# A minibinder for a Ciona poly(ADP-ribose) polymerase

The target is a poly(ADP-ribose) polymerase from Ciona, possibly a single domain of it: LERIQNVALYKQFLAQEEKVKNKMARAGVQNPVTRELFHGTSTDVCANIYKDGFDRSHAGKNATAYGKGVYFAVQSSYSHGFTSPGRNGYRTMFLAKVITGEYCQGDSSMITAPTKPGGFKNELYDSVVNDMGNPEMFVVFKDASVYPDYVLTYS

The starting design is an 89-residue minibinder: QKKIKFSQLSSKVKKFLRSVLKEVLGYTEEETTDEGIEKIGLTIEEEEVNPNSKFPFDGPPDLEIEDENEVYIKRLKQKLTPKGESLNQ

Predicted starting complex, target first:
Amino acid sequence: LERIQNVALYKQFLAQEEKVKNKMARAGVQNPVTRELFHGTSTDVCANIYKDGFDRSHAGKNATAYGKGVYFAVQSSYSHGFTSPGRNGYRTMFLAKVITGEYCQGDSSMITAPTKPGGFKNELYDSVVNDMGNPEMFVVFKDASVYPDYVLTYS
Amino acid sequence: QKKIKFSQLSSKVKKFLRSVLKEVLGYTEEETTDEGIEKIGLTIEEEEVNPNSKFPFDGPPDLEIEDENEVYIKRLKQKLTPKGESLNQ
């Protein structure tokens, strides 16, 4: 288990989190601003994620059913399905802080979150989900929406 | 290297490890309690990956680091394997 400290990435995340928090407070929305979610990936990309975060180069690599973004699961078993073993047989899973904010139903055509109805602001949703009735997967489209807090290596 | 008891980890880290042990690796709820982890022989050792790093394992990144482009990593060594395989004892 590795703890990641990347100050540049964390400052970027904090700025976005504050923006979303204030937006949701103005709208009277009581949802959590940020959730701790899982991301399973190949071991090969971990160093890039440590350094650059979950940038646009990671969009759509593991799934596109709910949009061409980066996918984060509520349950580690779901994220485990996106892992692949490295040369030594170990798999890699992140625990990430994800700004899920206000969300809507995702679909495969999305390359960004859609605009929220009404509002003078042309604001987008912060994330999209697999199922509005029971969200188990969140998809984000902005680099600043995610901070890679921990990475777990397992077999 | 310094041995750390599972009970000494933050609730966030414990929740993460328990989730993977139960949902992926086939351990029971009972086996993933603070006492259950000790009984199944999961060992945890603290290791500094960047020897000049002094950040805590838990809590927020230190925003006052002069080299903001430097990535610091702190490691807890453990073996997480599917239930029915030997744990490192």
């Amino acid at each position: 288990l590795e703890r990641i400290q990347n100050v540049a990435l964390y400052k970027q995340f904090l700025a976005q989190e504050e923006k979303v928090k204030n937006k949701m407070a103005r709208a009277g929305v009581q949802n959590p601003v940020t959730r701790e979610l899982f991301h399973g990936t190949s071991t090969d990309v971990c160093a890039n994620i440590y350094k650059d975060g979950f940038d646009r180069s990671h969009a759509g690599k593991n799934a596109t059913a709910y949009g061409k973004g980066v996918y984060f699961a509520v349950q580690s078993s779901y994220s485990h399905g996106f892992t692949s073993p490295g040369r030594n047989g170990y798999r890699t899973m992140f625990l990430a802080k994800v700004i899920t904010g206000e969300y809507c139903q995702g679909d495969s055509s999305m390359i960004t979150a859609p605009t929220k109805p009404g509002g003078f602001k042309n604001e987008l949703y912060d994330s999209v989900v697999n199922d509005m009735g029971n969200p188990e997967m969140f998809v984000v489209f902005k680099d600043a929406s995610v901070y890679p807090d921990y990475v777990l290596t397992y077999s | 290297q310094k041995k750390i008891k599972f009970s000494q980890l933050s609730s966030k880290v414990k929740k993460f490890l328990r989730s993977v042990l139960k949902e992926v690796l086939g351990y029971t709820e009972e086996e993933t309690t603070d006492e259950g982890i000790e009984k199944i022989g999961l060992t945890i050792e603290e290791e500094e990956v960047n020897p000049n790093s002094k950040f805590p394992f838990d809590g927020p990144p230190d925003l006052e680091i002069e080299d903001e482009n430097e990535v610091y990593i702190k490691r807890l060594k453990q073996k997480l394997t599917p239930k029915g395989e030997s744990l490192n004892q």

The site has two adjoining parts. A binder strand pairs with the target's N-terminal strand, from L1 to Q5, and a long binder loop runs alongside, reaching target Y10 and K11. The binder's first helix lies across target F38, L95, Y150 and L152 and extends toward target S76 and H80.

All structures and outcomes here come from computational prediction and assessment of the interface, and none is measured. Each trial edits the running best and is compared with it. Edited positions always belong to the binder.

## The paired strand and its flanking loops

Trial 1 makes P61I, and predicted affinity rises. In the long loop, proline rests against target Q5, Y10 and Y147, and isoleucine keeps the same partners. Elsewhere, binder L63 reaches target L14 and binder L17 reaches target L1. A branched hydrocarbon may fit this aromatic patch more closely, or removing the proline ring may let the loop settle. P61I is carried forward.

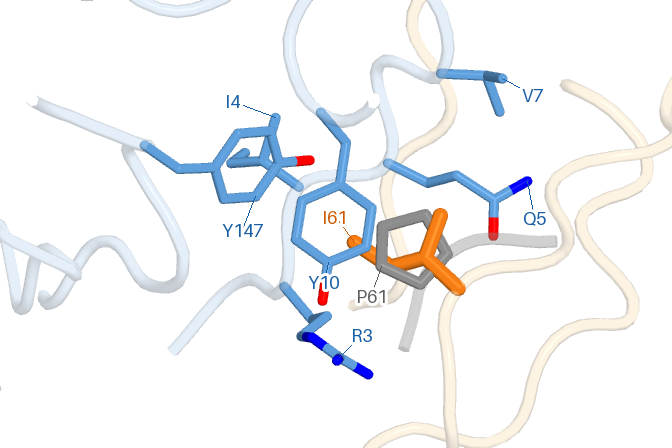
P61I near target Q5, Y10 and Y147, with the old side chain in gray, the new one in orange and target residues in blue. Throughout, dashed lines are the polar contacts of just the one model drawn; the text counts only contacts that most of the models share.

Trial 2, L76V, comes out behind in the prediction. Both residues pair with target L1 through backbone hydrogen bonding, so the local contact does not explain the result. Farther off, binder L63 loses target L14 and binder L80 loses target Y154, suggesting a shift in how the binder sits. Leucine stays.

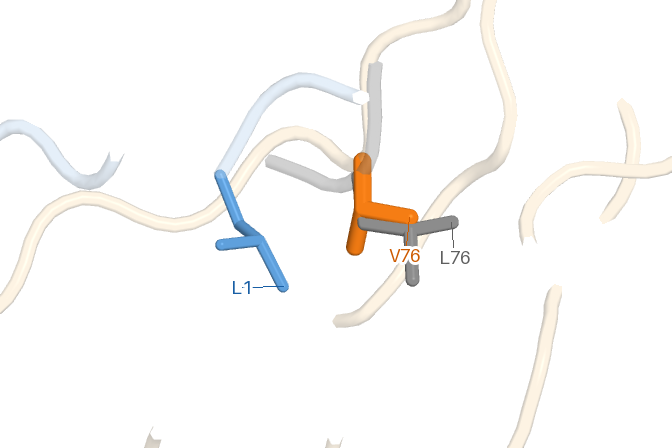
L76V beside target L1.

Trial 3 combines Q78W and L80I in the loop after the strand, and predicted affinity falls. Q78 hydrogen-bonds to the backbone of target L1, whereas tryptophan leans on target L152 instead. L80 lies against target L152 and Y154 and pairs with the backbone of target S155, but isoleucine holds no lasting contact. The loop seems to lose its anchorage, though either edit could be responsible. Neither is kept.

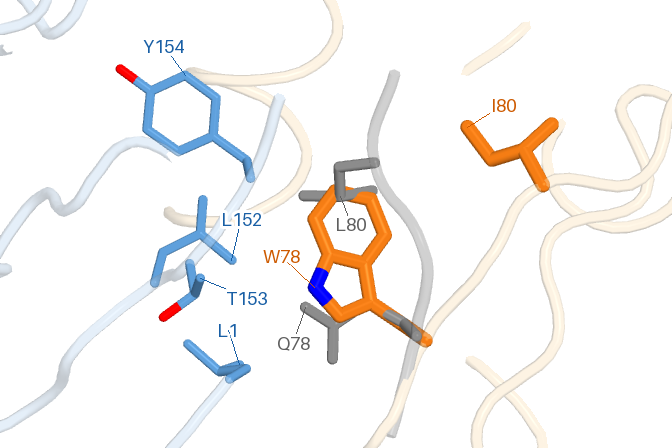
Q78W and L80I with target L1, L152, T153 and Y154.

With I73M in trial 4, predicted affinity drops. This strand position keeps target Y50 but trades target E2 for I4, and binder L63 and L80 lose the same contacts as in trial 2. Isoleucine, branched close to the backbone, favors strand geometry and may steady this segment better than flexible methionine. The edit is discarded.

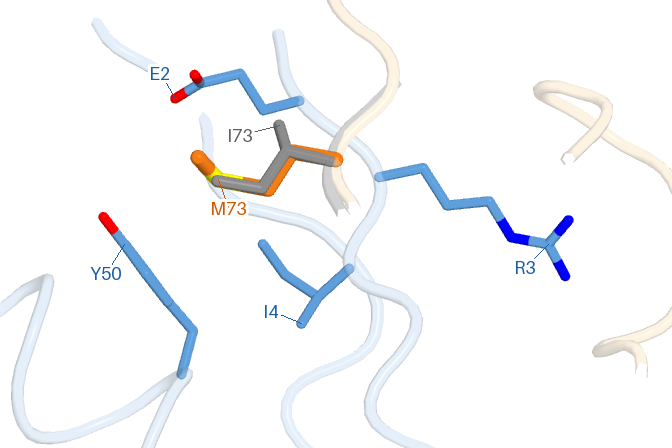
I73M among target E2, R3, I4 and Y50.

Trial 5 pairs G59V with I73Y and comes out far behind in the prediction. In the running best, G59 makes a backbone hydrogen bond to target R3, and I73 touches target E2 and Y50. The edited binder cannot be placed reliably, so there are no new contacts to interpret. Both edits add bulk near the target strand, and crowding at either is plausible. Both are dropped.

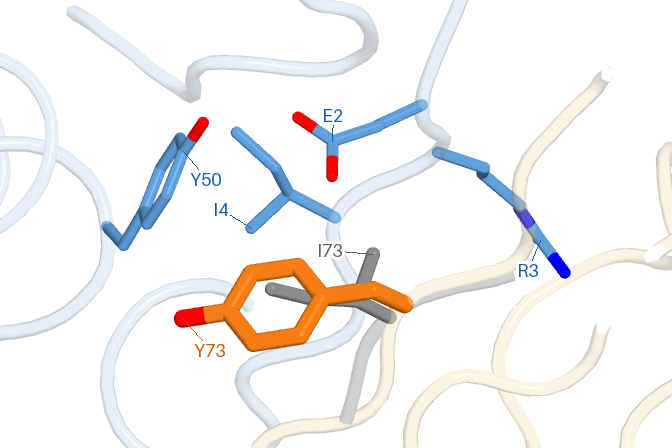
I73Y with target E2, R3, I4 and Y50.

Trial 6 tries L76Y, and predicted affinity falls. The backbone pairing with target L1 survives, and the aromatic ring finds no new partner. The contacts offer no clear cause, but leucine now leads both a smaller and a larger replacement, and it remains.

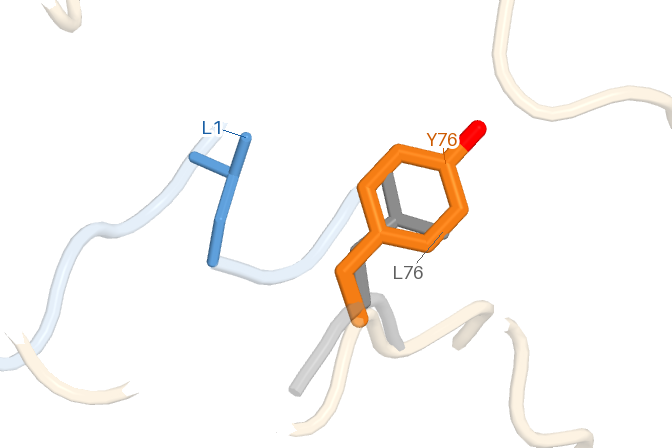
L76Y next to target L1.

## The helix face and the long loop

In trial 7, S19E lowers predicted affinity. The helix serine hydrogen-bonds to target S76, whereas glutamate merely rests against target S76 and F38. Binder E23, a turn along, also loses its hydrogen bonds to target S76 and S77. A longer, charged side chain probably disturbs this close polar network, particularly with another glutamate nearby. Serine is retained.

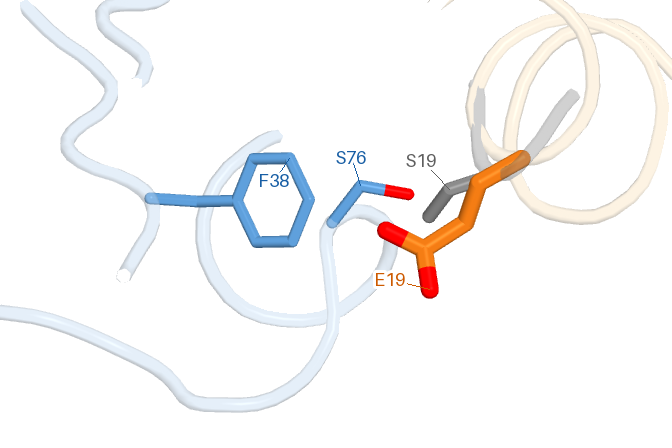
S19E facing target F38 and S76.

Trial 8 brings F16L, F57M and E64N together, and the design comes out ahead in the prediction. On the helix, leucine keeps target L1, F38, L95 and Y150 while giving up M93 and L152. In the loop, methionine keeps target Y150 but releases L1, E2 and R3, and neighboring binder D58 gains a backbone hydrogen bond to target R3. Position 64 stays clear of the target either way.

Slimmer hydrophobic side chains may let the helix and loop seat more comfortably, so a shorter roster of contacts need not mean a poorer fit. No single edit can take the credit, and all three join the running best.

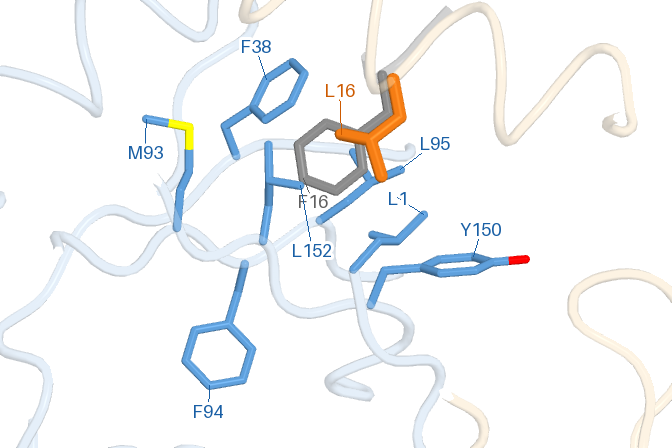
F16L amid target L1, F38, M93, L95, Y150 and L152.

Predicted affinity rises with trial 9, F55L. Like the phenylalanine it replaces, this loop leucine lies against target R3 and Q5. Binder I73 picks up target I4, while binder L63 loses target K11. Leucine may cover the hydrocarbon portions of R3 and Q5 more easily than a rigid ring, although the contacts hardly distinguish them. F55L is carried forward.

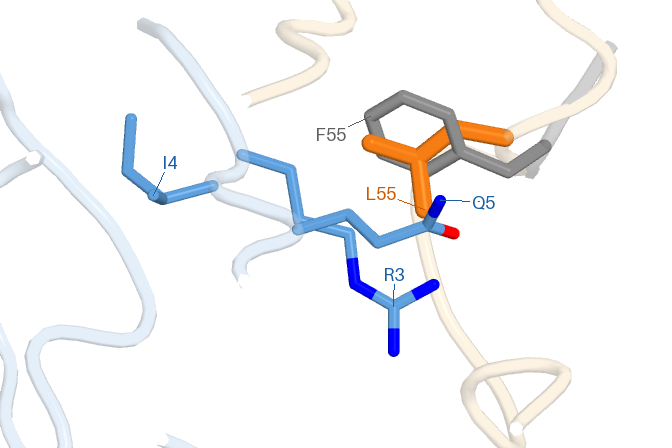
F55L alongside target R3, I4 and Q5.

Trial 10 makes V24I, leaving predicted affinity essentially unchanged. Valine on the helix meets target S76, H80 and Y154, and isoleucine adds target M93. There seems to be room for the extra carbon but little reward for it, so the running best keeps valine.

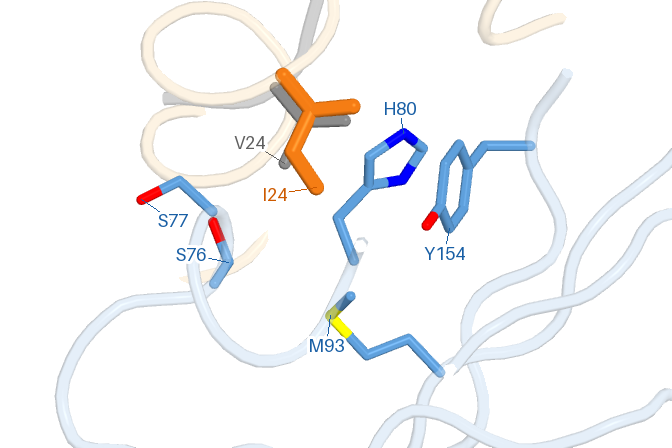
V24I near target S76, H80, M93 and Y154.

Trial 11, E23Q with T81V, comes out ahead in the prediction. In the running best, E23 only grazes target Q75, S76 and S77. Glutamine hydrogen-bonds to their side chains and to the backbone of target S76 and S77. Its neutral amide can both donate and accept hydrogen bonds, which suits an uncharged polar patch. Position 81 just brushes target S155 before and after. The contacts point toward E23Q, but it is not tested alone, and both edits are kept.

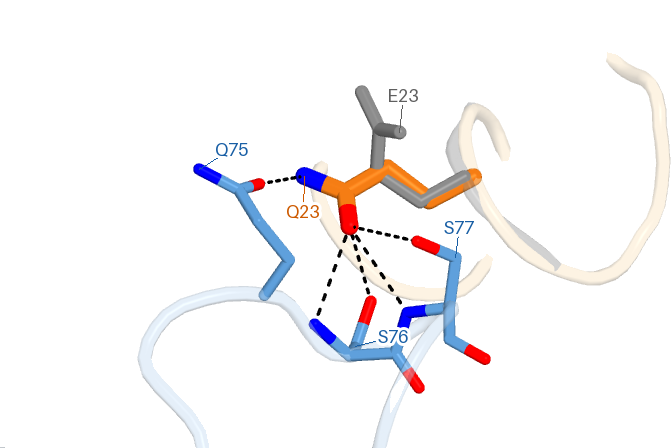
E23Q beside target Q75, S76 and S77.

## Along the target's N-terminal strand

Trial 12 introduces K74I, and predicted affinity falls sharply. Lysine and isoleucine both pair with the backbone of target R3, and the binder even gains contacts elsewhere, including K79 with target Y90 and T153. The contacts leave this large loss unexplained, and lysine stays.

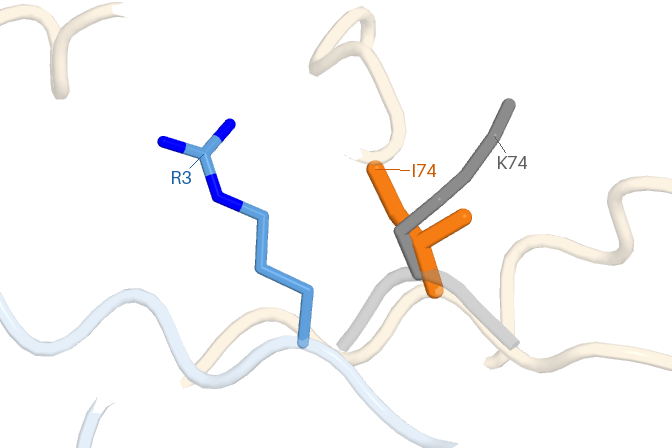
K74I opposite target R3.

Trial 13 combines G59S, E68D and Y72L, which leave the design far behind in the prediction. Serine preserves the backbone bond to target R3, though binder D58 loses its own. Aspartate keeps the salt bridge to target K11 but gives up backbone pairing with target V7 and some packing against A8 and K11. Leucine meets target Q5 much as tyrosine does. The loop may fit less well without glycine's flexibility or glutamate's reach, but the effects cannot be separated. None is kept.

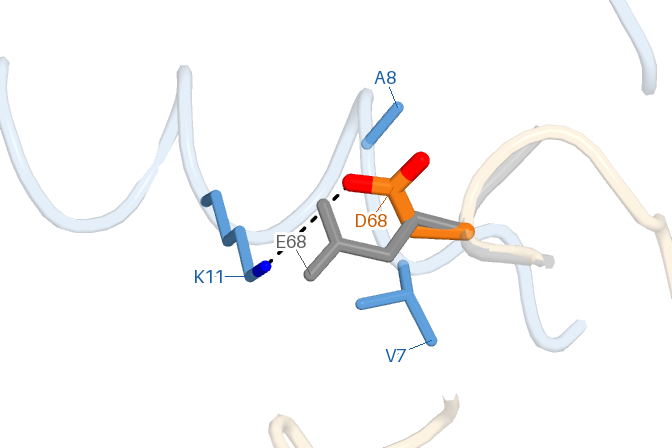
E68D with target V7, A8 and K11.

## The hydrophobic patch and its edges

With L16G and L55D in trial 14, predicted affinity drops steeply. L16 nestles among target L1, F38, L95 and Y150, whereas glycine only skims F38 and L95. Aspartate at 55 keeps target Q5 but loses R3, despite their opposite charges. Both edits strip away hydrophobic surface, and glycine also tends to destabilize helices, so either could contribute. Both leucines remain.

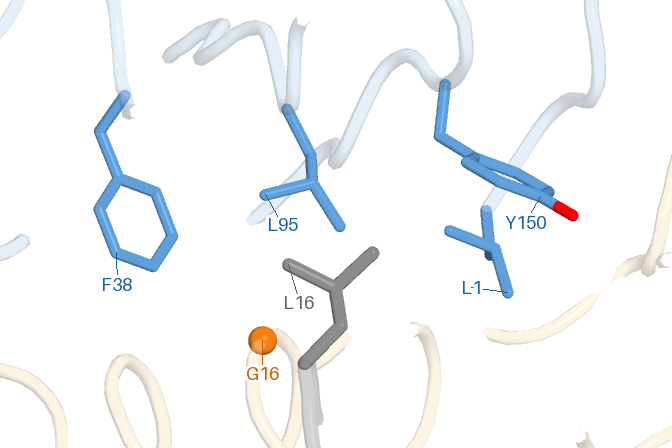
L16G over target L1, F38, L95 and Y150.

Trial 15 joins K12L to L76A and comes out well behind in the prediction, a large loss. On the helix, K12 forms salt bridges with target E36 and D149. Leucine adds contact with target L95 and avoids the like charge of target K97, but forfeits those bridges. Alanine at 76 keeps the backbone pairing with target L1 while losing the packing leucine now provides there. Lost charge pairing is a likely contributor, though other replacements at 76 also fare poorly alone. Both edits are rejected.

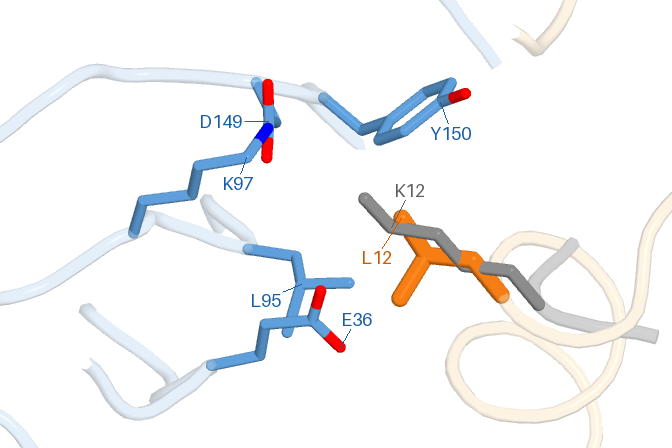
K12L among target E36, L95, K97, D149 and Y150.

Trial 16 makes L80S, and predicted affinity falls a long way. Leucine covers target L152 and Y154 and hydrogen-bonds through its backbone to target S155, while serine sustains none of these contacts. Together with trial 3, this suggests that leucine's shape, as well as its hydrophobicity, holds the loop against the target. Leucine stays.

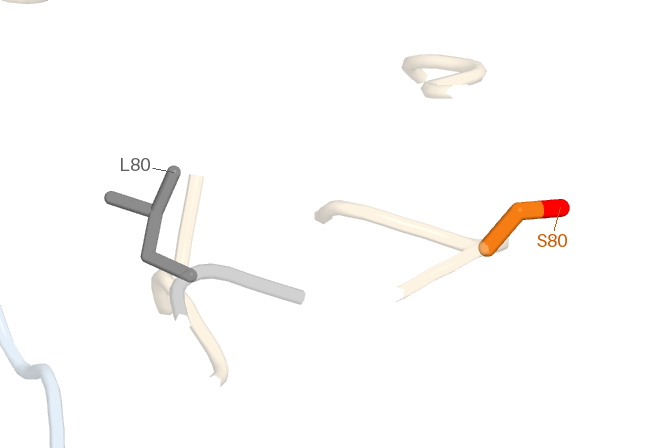
L80S, shown with the old binder laid onto the new pose and no target residue near enough to be drawn.

## The loop and strand at target R3 and Q5

Trial 17, D58E with Y72K, comes out behind in the prediction. Position 58 keeps its backbone bond to target R3. Lysine at 72 still pairs with the backbone of target Q5 but lacks tyrosine's packing against it. That lost cover may matter, although D58E could also contribute. Neither edit is kept.

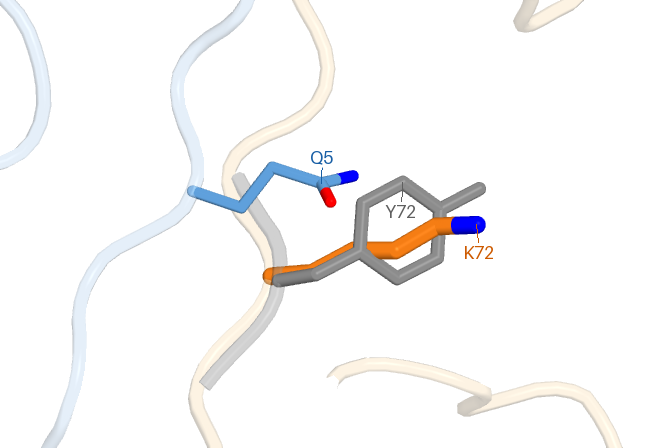
Y72K next to target Q5.

## What this target wants from a binder

The best design overall is the one from trial 11: QKKIKFSQLSSKVKKLLRSVLKQVLGYTEEETTDEGIEKIGLTIEEEEVNPNSKLPMDGPIDLNIEDENEVYIKRLKQKLVPKGESLNQ

It carries F16L, E23Q, F55L, F57M, P61I, E64N and T81V. Its predicted affinity is far above that of the start, and its interface is modelled with confidence.

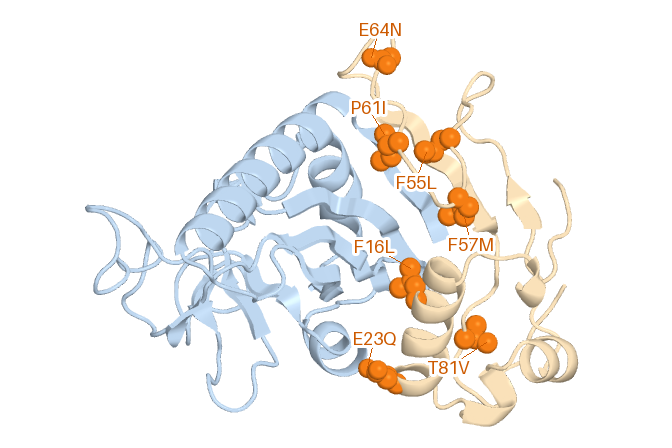
The whole final complex, with the target in pale blue, the binder in pale orange and side chains that differ from the start as orange spheres.

The predictions favor a binder strand paired with target L1, R3 and Q5, with isoleucine at 73, lysine at 74 and leucine at 76. Intact backbone pairing is not enough, since several edits preserve it and still lose ground. Around the strand, they favor aliphatic side chains: leucine at 55 over target R3 and Q5, isoleucine at 61 against target Y10 and Y147, and leucine at 80 on target L152 and Y154.

On the helix, the favored pattern is serine at 19 beside target S76, with valine or isoleucine at 24. Combined edits also support lysine at 12 for target E36 and D149, leucine at 16 in the hydrophobic patch, and glutamine at 23 for target Q75 to S77. With the same uncertainty, they support keeping binder G59, E68 and Y72.

The predictions argue against glutamate at 19, small side chains at the hydrophobic anchors, and added bulk along the strand. Across this site, they favor a close fit over sheer side-chain size.